# Minibinder variants against ribose-5-phosphate isomerase

The target is ribose-5-phosphate isomerase from a bacterium of the candidate phyla; the sequence used may be one domain of it.

Target sequence: MNIYLAADHGGFKLKEHLENILSSENHEIVDLGPATTDPIDDYPDFAFSVAQAVANEKDSLGLLLCRSGQGVCVVANKIAGVRAAVAWNEEVARAGRRDDHINVLCLPSDYVSQKEAEKIVQAWLNAKPGQDERYMRRLEKIKAIEEHSKNY

Starting binder: LAHLTLAELESLAEIHLASIEMLSRNQKKTKSPIVKEVYSAAIGMSAFKLGETLREMRRKRAQ

In silico complex, binder last:
Amino acid sequence: MNIYLAADHGGFKLKEHLENILSSENHEIVDLGPATTDPIDDYPDFAFSVAQAVANEKDSLGLLLCRSGQGVCVVANKIAGVRAAVAWNEEVARAGRRDDHINVLCLPSDYVSQKEAEKIVQAWLNAKPGQDERYMRRLEKIKAIEEHSKNY
Amino acid sequence: LAHLTLAELESLAEIHLASIEMLSRNQKKTKSPIVKEVYSAAIGMSAFKLGETLREMRRKRAQ
Repeated sequence: MNIYLAADHGGFKLKEHLENILSSENHEIVDLGPATTDPIDDYPDFAFSVAQAVANEKDSLGLLLCRSGQGVCVVANKIAGVRAAVAWNEEVARAGRRDDHINVLCLPSDYVSQKEAEKIVQAWLNAKPGQDERYMRRLEKIKAIEEHSKNY
Repeated sequence: LAHLTLAELESLAEIHLASIEMLSRNQKKTKSPIVKEVYSAAIGMSAFKLGETLREMRRKRAQ
């Protein structure tokens, strides 16, 4: 399974840490940057790169690391087929994957430790997209809203 | 970019070069055509930003 990974300046160290942890598992980690810190970076660019990759590849996942996580989440959700969420603890991440089929996880690097981030990512990766009829119906409604927005 | 000094622009160019180098190294390691294509797009974006930076540096040196 491919995991596309990017961070802004504030999330850079957390990105490097998680890349090392996740590389020891059965995933292909695709680090889309940056290679070094960029204090004037534009988070929409790397958030777009990750979101587009996830949207174009079934069963792939994205991981975005930013100070608050909010801006990258907003950008990712502009890409059709992406369901992005900010997760600040294990249960939020697990529920988002299970209930809402979150395929892009946004970690708020200013508000979670590296050890907390490991647990959050593992909870998200280990959760299975739930197939409960009520959640699947909600996902179809989200898809319909998304399709409607393309036509404006 | 017009607000950056030449020294800041030089630093920014090095950042974009480093990203291109990392993405290129990682592209060579993967056997997945899909992942290779994602790397190519990301390299293209960094290359575009490098070009913008170099053009602004040239403009400032001509002042």

Structures and outcomes alike were computed, not measured: each effect on binding was judged from how a structure prediction model scored the interface.

## Leu4 to Val

In this binder, Leu4 to Val was predicted not to alter binding. The best design so far, here the starting binder, therefore stayed as it was. Leu4 sat in the loop before the first helix and made only slight contact with the target's Ile40, a loop residue. Val4 touched Ile40 just as lightly. Both side chains are nonpolar and similar in size, which probably explains why the swap made so little difference at the edge of the interface.

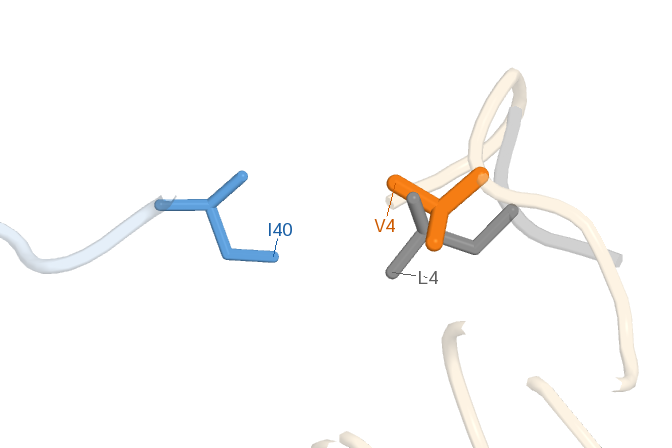
Close-up of Leu4 to Val, with the old side chain in gray, the new one in orange and the target's Ile40 in blue. The close-ups each come from a single predicted structure, whose polar contacts are dashed; the discussion ignores those that don't recur across predictions.

## Asn26 to Phe and Val35 to Trp

With the binder carrying both Asn26 to Phe and Val35 to Trp, its affinity for the target was predicted to fall sharply, and the variant was dropped. Asn26, near the end of the first helix, had only grazed the target's Asp31. Val35, in the second helix, had rested against the target's Val30, a strand residue. The model could not place either new side chain with confidence. Trp is far larger than Val, so it may not have fitted against that strand, but the two mutations were made together and their effects cannot be separated.

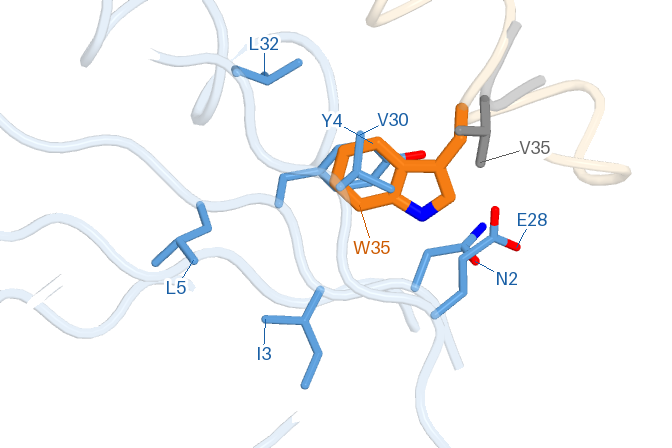
Close-up of Val35 to Trp, with the variant laid onto the earlier design's pose, near the target's Asn2, Ile3, Tyr4, Leu5, Glu28, Val30 and Leu32.

## Thr30 to Glu and Ser32 to Val

Interface score for Thr30 to Glu with Ser32 to Val against the target: predicted to be worse than that of the best design so far, which was kept. Both residues sat in the loop between the helices. Thr30 had formed a hydrogen bond to the target's Glu28, while Ser32 had brushed against the target's Asn2 and Glu28. Neither replacement settled into a reliable position. Glu30 would have brought a negative charge towards the negative Glu28, a likely source of repulsion, though the share owed to Val32 is unknown.

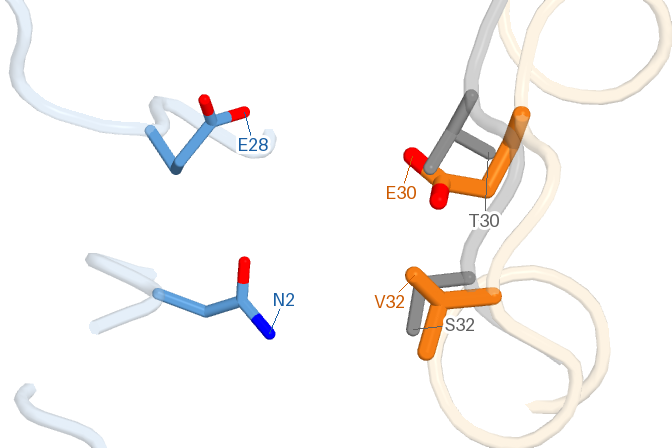
Close-up of Thr30 to Glu and Ser32 to Val, with the target's Asn2 and Glu28.

## Val38 to Ile

In this binder, Val38 to Ile was predicted to reduce binding, and the mutation was not carried forward. Val38 sat in the middle of the second helix, where it packed against the target's Tyr4, Leu32 and Ala53. Ile38 kept all three contacts, so the contact pattern does not account for the loss. Ile is slightly larger than Val and equally nonpolar, which suggests that the space here may have been too tight for the added bulk.

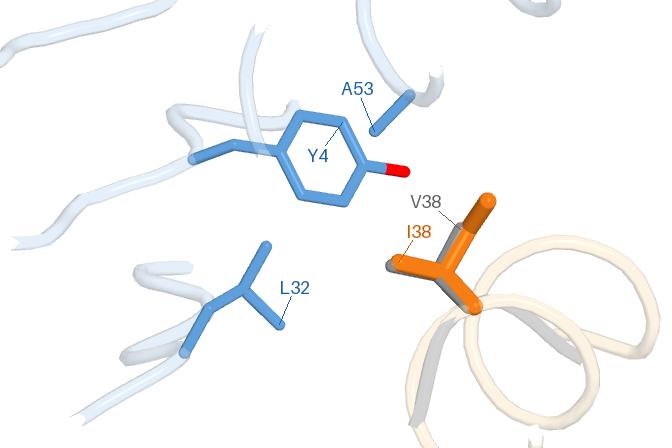
Close-up of Val38 to Ile, with the target's Tyr4, Leu32 and Ala53.

## Val38 to Trp

With the binder carrying Val38 to Trp, its affinity for the target was predicted to fall by a wide margin, so Val38 stayed. This was the same site in the second helix, facing the target's Tyr4, Leu32 and Ala53. Where Val had nestled among those residues, the model found no dependable position for Trp. The large ring system was probably too big for a site that suited a compact side chain.

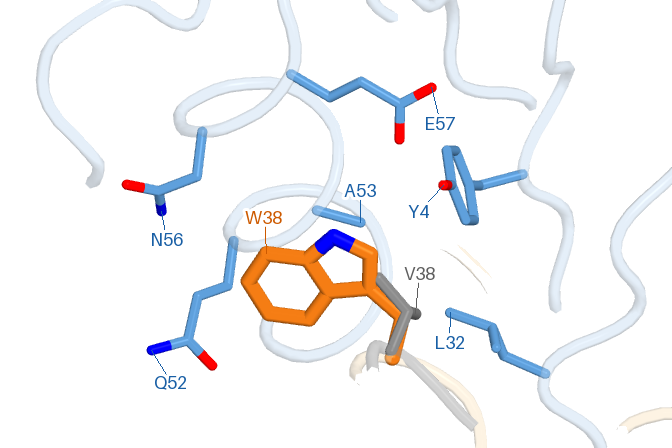
Close-up of Val38 to Trp, with the target's Tyr4, Leu32, Gln52, Ala53, Asn56 and Glu57.

## Lys49 to Leu

Interface score for Lys49 to Leu against the target: predicted to be worse than that of the best design so far, which was left unchanged. Lys49, in the second helix, had packed against the target's Asp45 and formed a salt bridge with it. Leu49 still lay against Asp45 but has no charge, so the salt bridge was gone. Elsewhere, the binder's Ser11 gained a hydrogen bond to the target's Asp38, and its Met45 gained packing on the target's Phe48. Those gains apparently did not make up for the lost charge pairing.

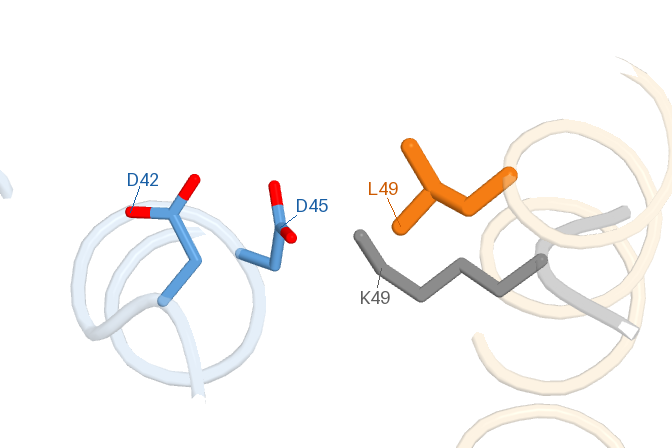
Close-up of Lys49 to Leu, with the target's Asp42 and Asp45.

## Tyr39 to Trp

In this binder, Tyr39 to Trp was predicted to reduce binding severely, and the best design so far kept its Tyr. Tyr39, in the second helix, had packed against the target's Val30 and Leu32. Trp39 had no reliably modelled position there. Both side chains are aromatic, so aromatic character alone was evidently not enough; the greater size of Trp may have been the problem.

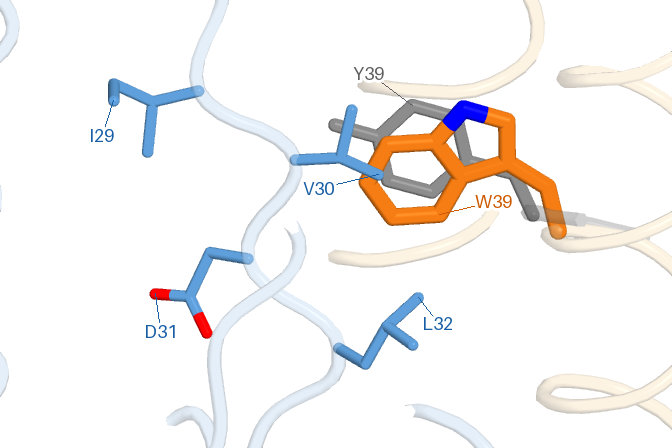
Close-up of Tyr39 to Trp, with the target's Ile29, Val30, Asp31 and Leu32.

## Leu12 to Tyr and Leu23 to Asp

With the binder carrying Leu12 to Tyr and Leu23 to Asp, its affinity for the target was predicted to drop heavily, and neither mutation was kept. Both residues sat in the first helix. Leu12 had packed against the target's Ile40 and Leu23 against the target's Leu32, two nonpolar pairings. The model lost confidence in where both new side chains lay. Asp23 put a charge where a nonpolar side chain had faced Leu32, which may have hurt, but the result belongs to the pair.

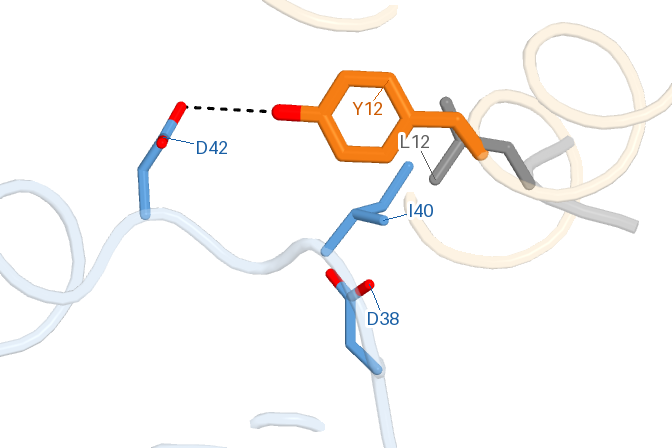
Close-up of Leu12 to Tyr, with the target's Asp38, Ile40 and Asp42.

## Met22 to Arg and Ile34 to Arg

Interface score for Met22 to Arg with Ile34 to Arg against the target: predicted to be better than that of the best design so far. Both mutations were carried forward. Met22, in the first helix, had packed against the target's Asp31 and Ala35. Arg22 kept the contact with Ala35 and formed salt bridges with the target's Glu16, Glu19 and Asp31, although it also lay close to the positive Lys15. In the second helix, Ile34 had packed against the target's Glu57; Arg34 kept that contact and added a hydrogen bond to the backbone of Asn56. Positive charge probably suited this acidic surface, but the trial does not show how much each Arg contributed.

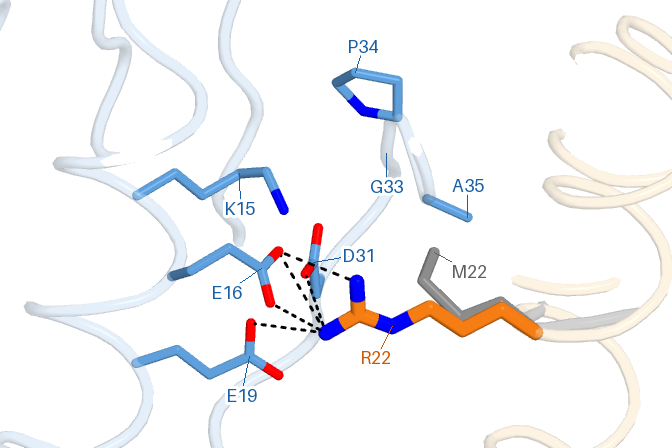
Close-up of Met22 to Arg, with the target's Lys15, Glu16, Glu19, Asp31, Gly33, Pro34 and Ala35.

## Met45 to Arg

In this binder, Met45 to Arg was predicted not to alter binding, so the best design so far, now with Arg22 and Arg34, kept Met45. This residue sat in the second helix and had packed against the target's Asp45. Arg45 gave up that packing and formed a hydrogen bond to the target's Ser49 instead. One contact seems to have been exchanged for another of similar worth.

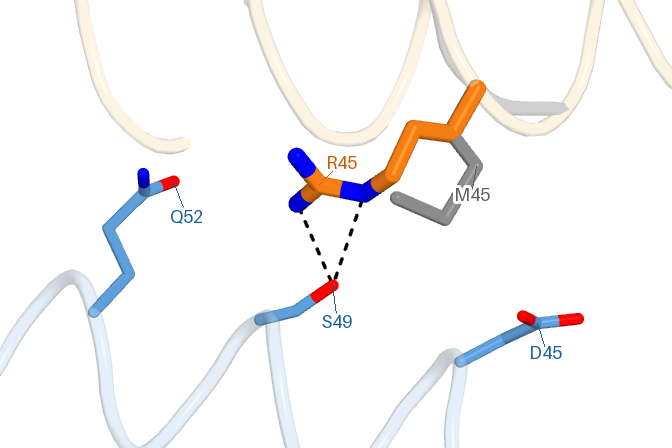
Close-up of Met45 to Arg, with the target's Asp45, Ser49 and Gln52.

## Ser19 to Asn

With the binder carrying Ser19 to Asn, its affinity for the target was predicted to rise, and the mutation was carried forward. Ser19, in the first helix, had made only faint contact with the target's Pro34 and Ala35. Asn19 formed a hydrogen bond to the backbone of Ala35. The longer polar side chain could probably reach a partner that Ser had left unused.

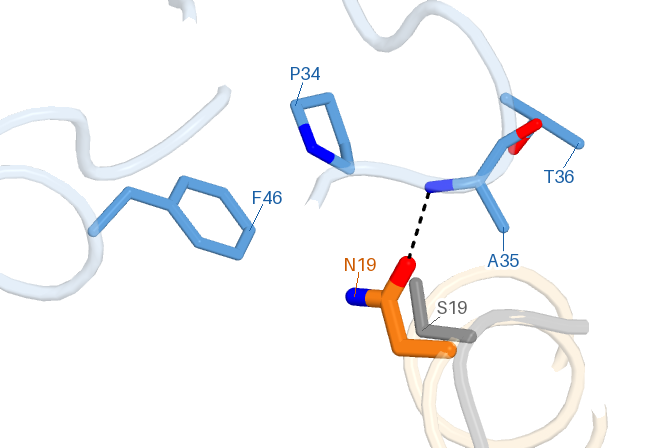
Close-up of Ser19 to Asn, with the target's Pro34, Ala35, Thr36 and Phe46.

## Leu23 to Pro

Interface score for Leu23 to Pro against the target: predicted to be about equal to that of the best design so far, which now included Asn19 and was kept. Leu23, in the first helix, had packed against the target's Leu32. Pro23 held no lasting contact with the target, while the binder's Ile15 gained packing on the target's Thr36. That gain may have offset the loss. Pro often disturbs helices, yet no overall penalty was predicted here.

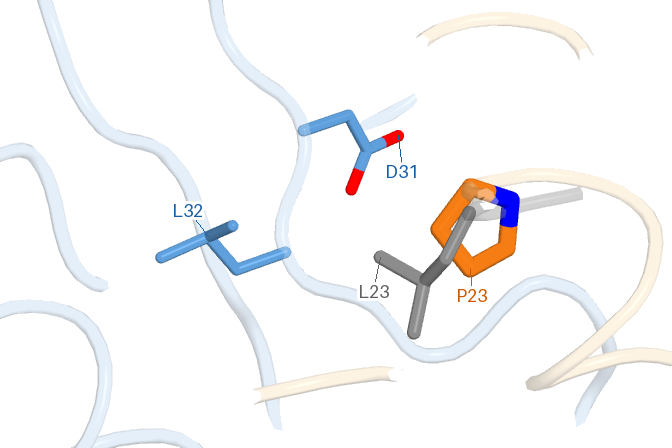
Close-up of Leu23 to Pro, with the target's Asp31 and Leu32.

## Asn19 to Ile and Val35 to Leu

In this binder, Asn19 to Ile together with Val35 to Leu was predicted to reduce binding greatly, and both original residues stayed. Asn19 had held its hydrogen bond to the backbone of the target's Ala35, and Val35 had packed against the target's Val30. Neither new side chain could be placed with confidence. The nonpolar side chain of Ile cannot form the hydrogen bond that Asn made, which may explain part of the loss; the part due to Leu35 remains unclear.

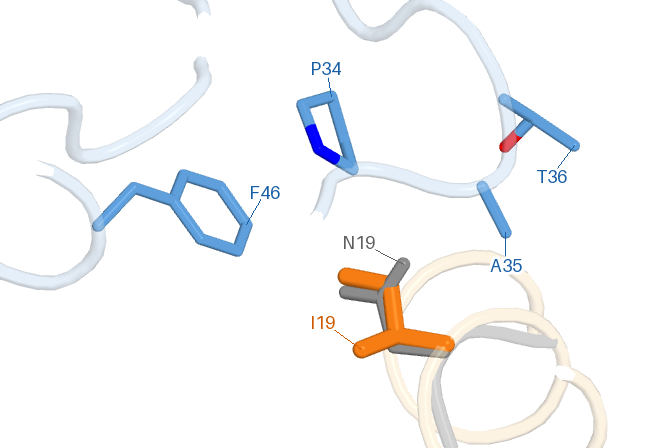
Close-up of Asn19 to Ile, with the variant laid onto the earlier design's pose, near the target's Pro34, Ala35, Thr36 and Phe46.

## Val38 to Ala

With the binder carrying Val38 to Ala, its affinity for the target was predicted to hold steady, and the best design so far kept Val38. Val had packed against the target's Tyr4, Leu32 and Ala53, whereas the smaller Ala kept only the contact with Tyr4. The lost contacts would suggest a penalty, but none was predicted. Together with the Ile and Trp variants, this hints that the site tolerated a smaller side chain better than a larger one.

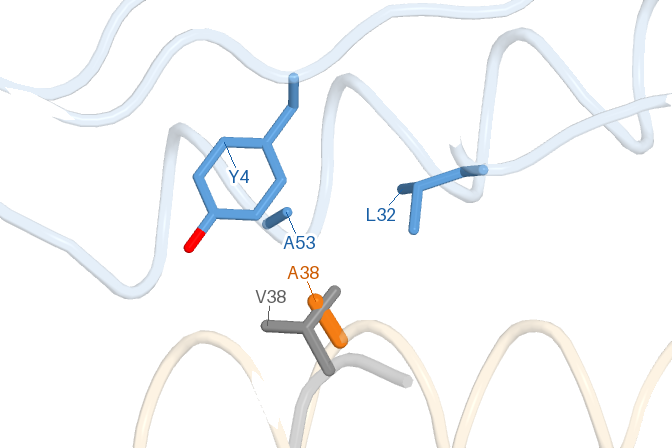
Close-up of Val38 to Ala, with the target's Tyr4, Leu32 and Ala53.

## Arg34 to Val and Tyr39 to Trp

Interface score for Arg34 to Val with Tyr39 to Trp against the target: predicted to be far worse than that of the best design so far, which did not change. Arg34 had packed against the target's Glu57, and Tyr39 against the target's Val30 and Leu32. Both replacements were left without a trustworthy position. Trp39 alone had earlier brought a similarly large predicted loss, so its size may again have been to blame. The cost of losing Arg34 cannot be read from this pair.

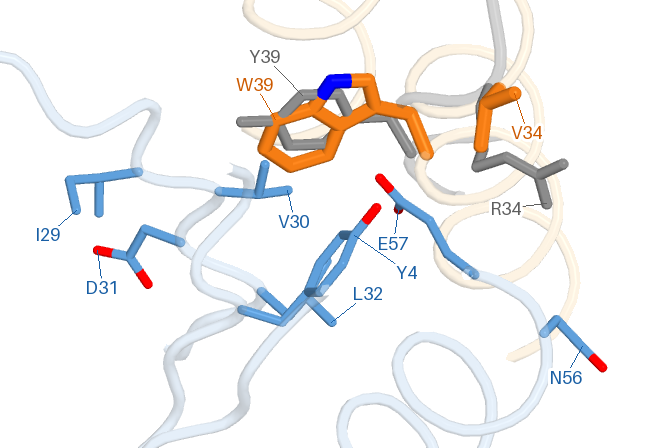
Close-up of Arg34 to Val and Tyr39 to Trp, with the target's Tyr4, Ile29, Val30, Asp31, Leu32, Asn56 and Glu57.

## Arg22 to Gln and Val38 to Ile

In this binder, Arg22 to Gln together with Val38 to Ile was predicted to reduce binding strongly, and neither mutation was kept. Arg22 had formed salt bridges with the target's Glu16, Glu19 and Asp31 while packing against Ala35. Gln22 kept only the contact with Ala35. Ile38 still packed against Tyr4, Leu32 and Ala53, as Val38 had. Gln is polar but uncharged, so losing the charge pairing probably contributed, alongside the penalty already predicted for Ile38 on its own.

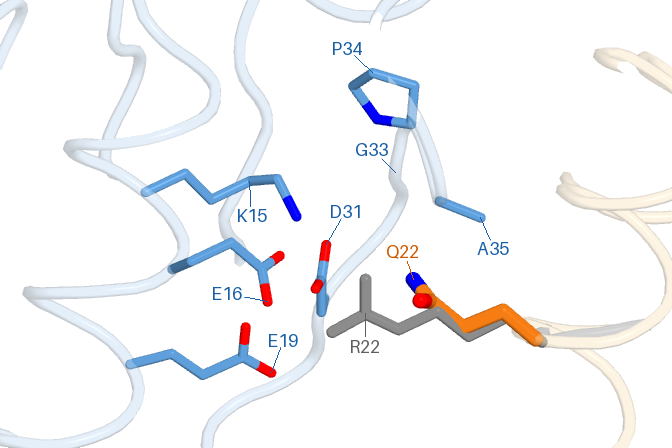
Close-up of Arg22 to Gln, with the target's Lys15, Glu16, Glu19, Asp31, Gly33, Pro34 and Ala35.

## Ile15 to Ser

With the binder carrying Ile15 to Ser, its affinity for the target was predicted to rise, and the mutation was carried forward. Ile15, in the first helix, had packed against the target's Asp38. Ser15 kept that contact and added a hydrogen bond to Asp38. Elsewhere, the binder's Glu8 gained packing on the target's Ile40, and Arg34 gained a hydrogen bond to the backbone of Ala53. A small polar side chain probably suited the charged Asp38 better than a nonpolar one.

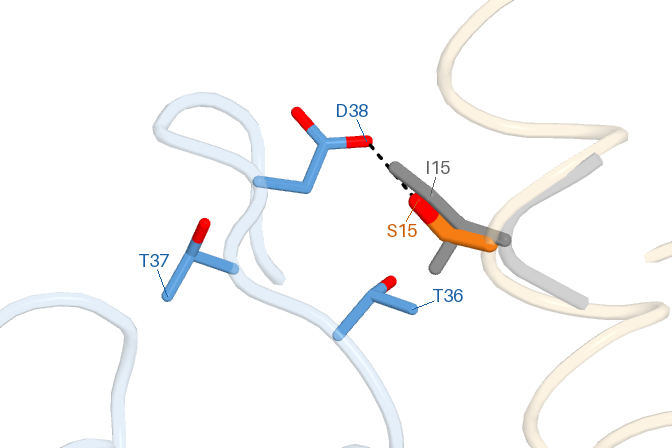
Close-up of Ile15 to Ser, with the target's Thr36, Thr37 and Asp38.

## Arg34 to Ile and Lys49 to Met

Interface score for Arg34 to Ile with Lys49 to Met against the target: predicted to be worse than that of the best design so far, which kept Arg34 and Lys49. Arg34 had formed a salt bridge with the target's Glu57 and a hydrogen bond to the backbone of Ala53; Ile34 merely packed against Glu57. Lys49 had formed a salt bridge with the target's Asp45, but Met49 only skimmed Asp42 and Asp45. Removing two positive charges facing acidic residues probably weakened the interface, though the two losses cannot be weighed separately.

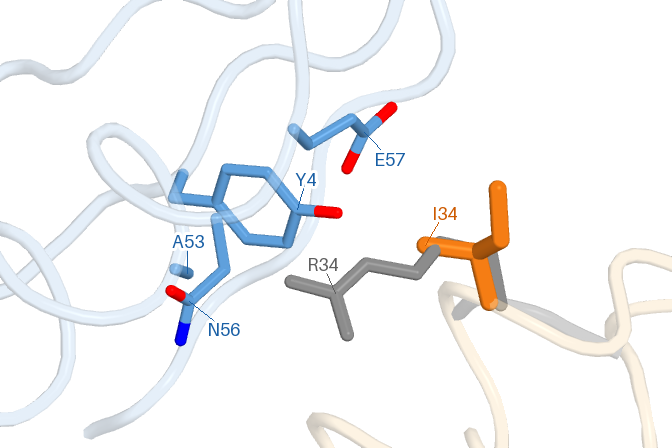
Close-up of Arg34 to Ile, with the target's Tyr4, Ala53, Asn56 and Glu57.

## Final design

The overall best was the design carrying Ser15, Asn19, Arg22 and Arg34, predicted to bind far better than the starting binder.

Final binder: LAHLTLAELESLAESHLANIERLSRNQKKTKSPRVKEVYSAAIGMSAFKLGETLREMRRKRAQ

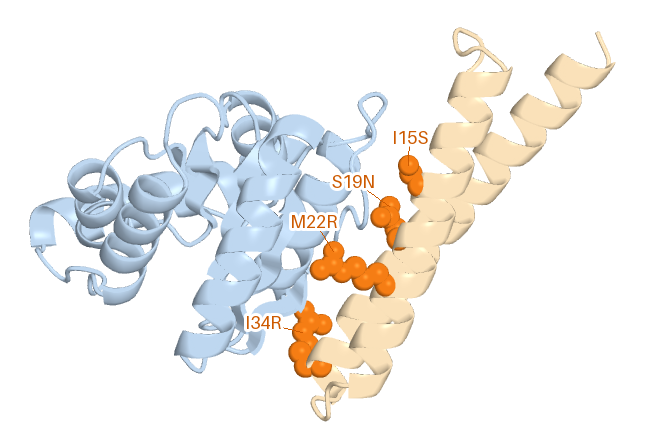
The whole final complex, with the target in pale blue, the binder in pale orange and the side chains that differ from the start shown as orange spheres.

## What this target wants from a binder

The predictions favor a binder that matches the target's acidic patches with positive charge. Arg22 faces Glu16, Glu19 and Asp31, Arg34 faces Glu57, and Lys49 faces Asp45. Support is clearest at position 49, where Leu alone was predicted to be worse; the Arg residues were only ever tested alongside other mutations.

Small polar side chains are favored where the first helix meets the target's loop: Ser15 for Asp38, and Asn19 for the backbone of Ala35. Thr30 offers a hydrogen bond to Glu28, and an acidic residue there looks risky, although Glu30 was tried only together with Val32.

Along the second helix, the predictions favor a compact nonpolar residue at position 38, with Val or Ala preferred over Ile or Trp, and Tyr rather than Trp at position 39. Val35 is best left alone, since both variants that changed it were predicted to be far worse, but each carried a second mutation. Positions 4, 23 and 45 look more forgiving: Val4, Pro23 and Arg45 were each predicted to be neutral. That tolerance does not clearly extend to Asp23, which was part of a pair with a large predicted loss.

What to avoid, then, is added bulk at positions 38 and 39 and the loss of positive charge opposite the acidic residues. Whether any of these designs really binds remains unknown.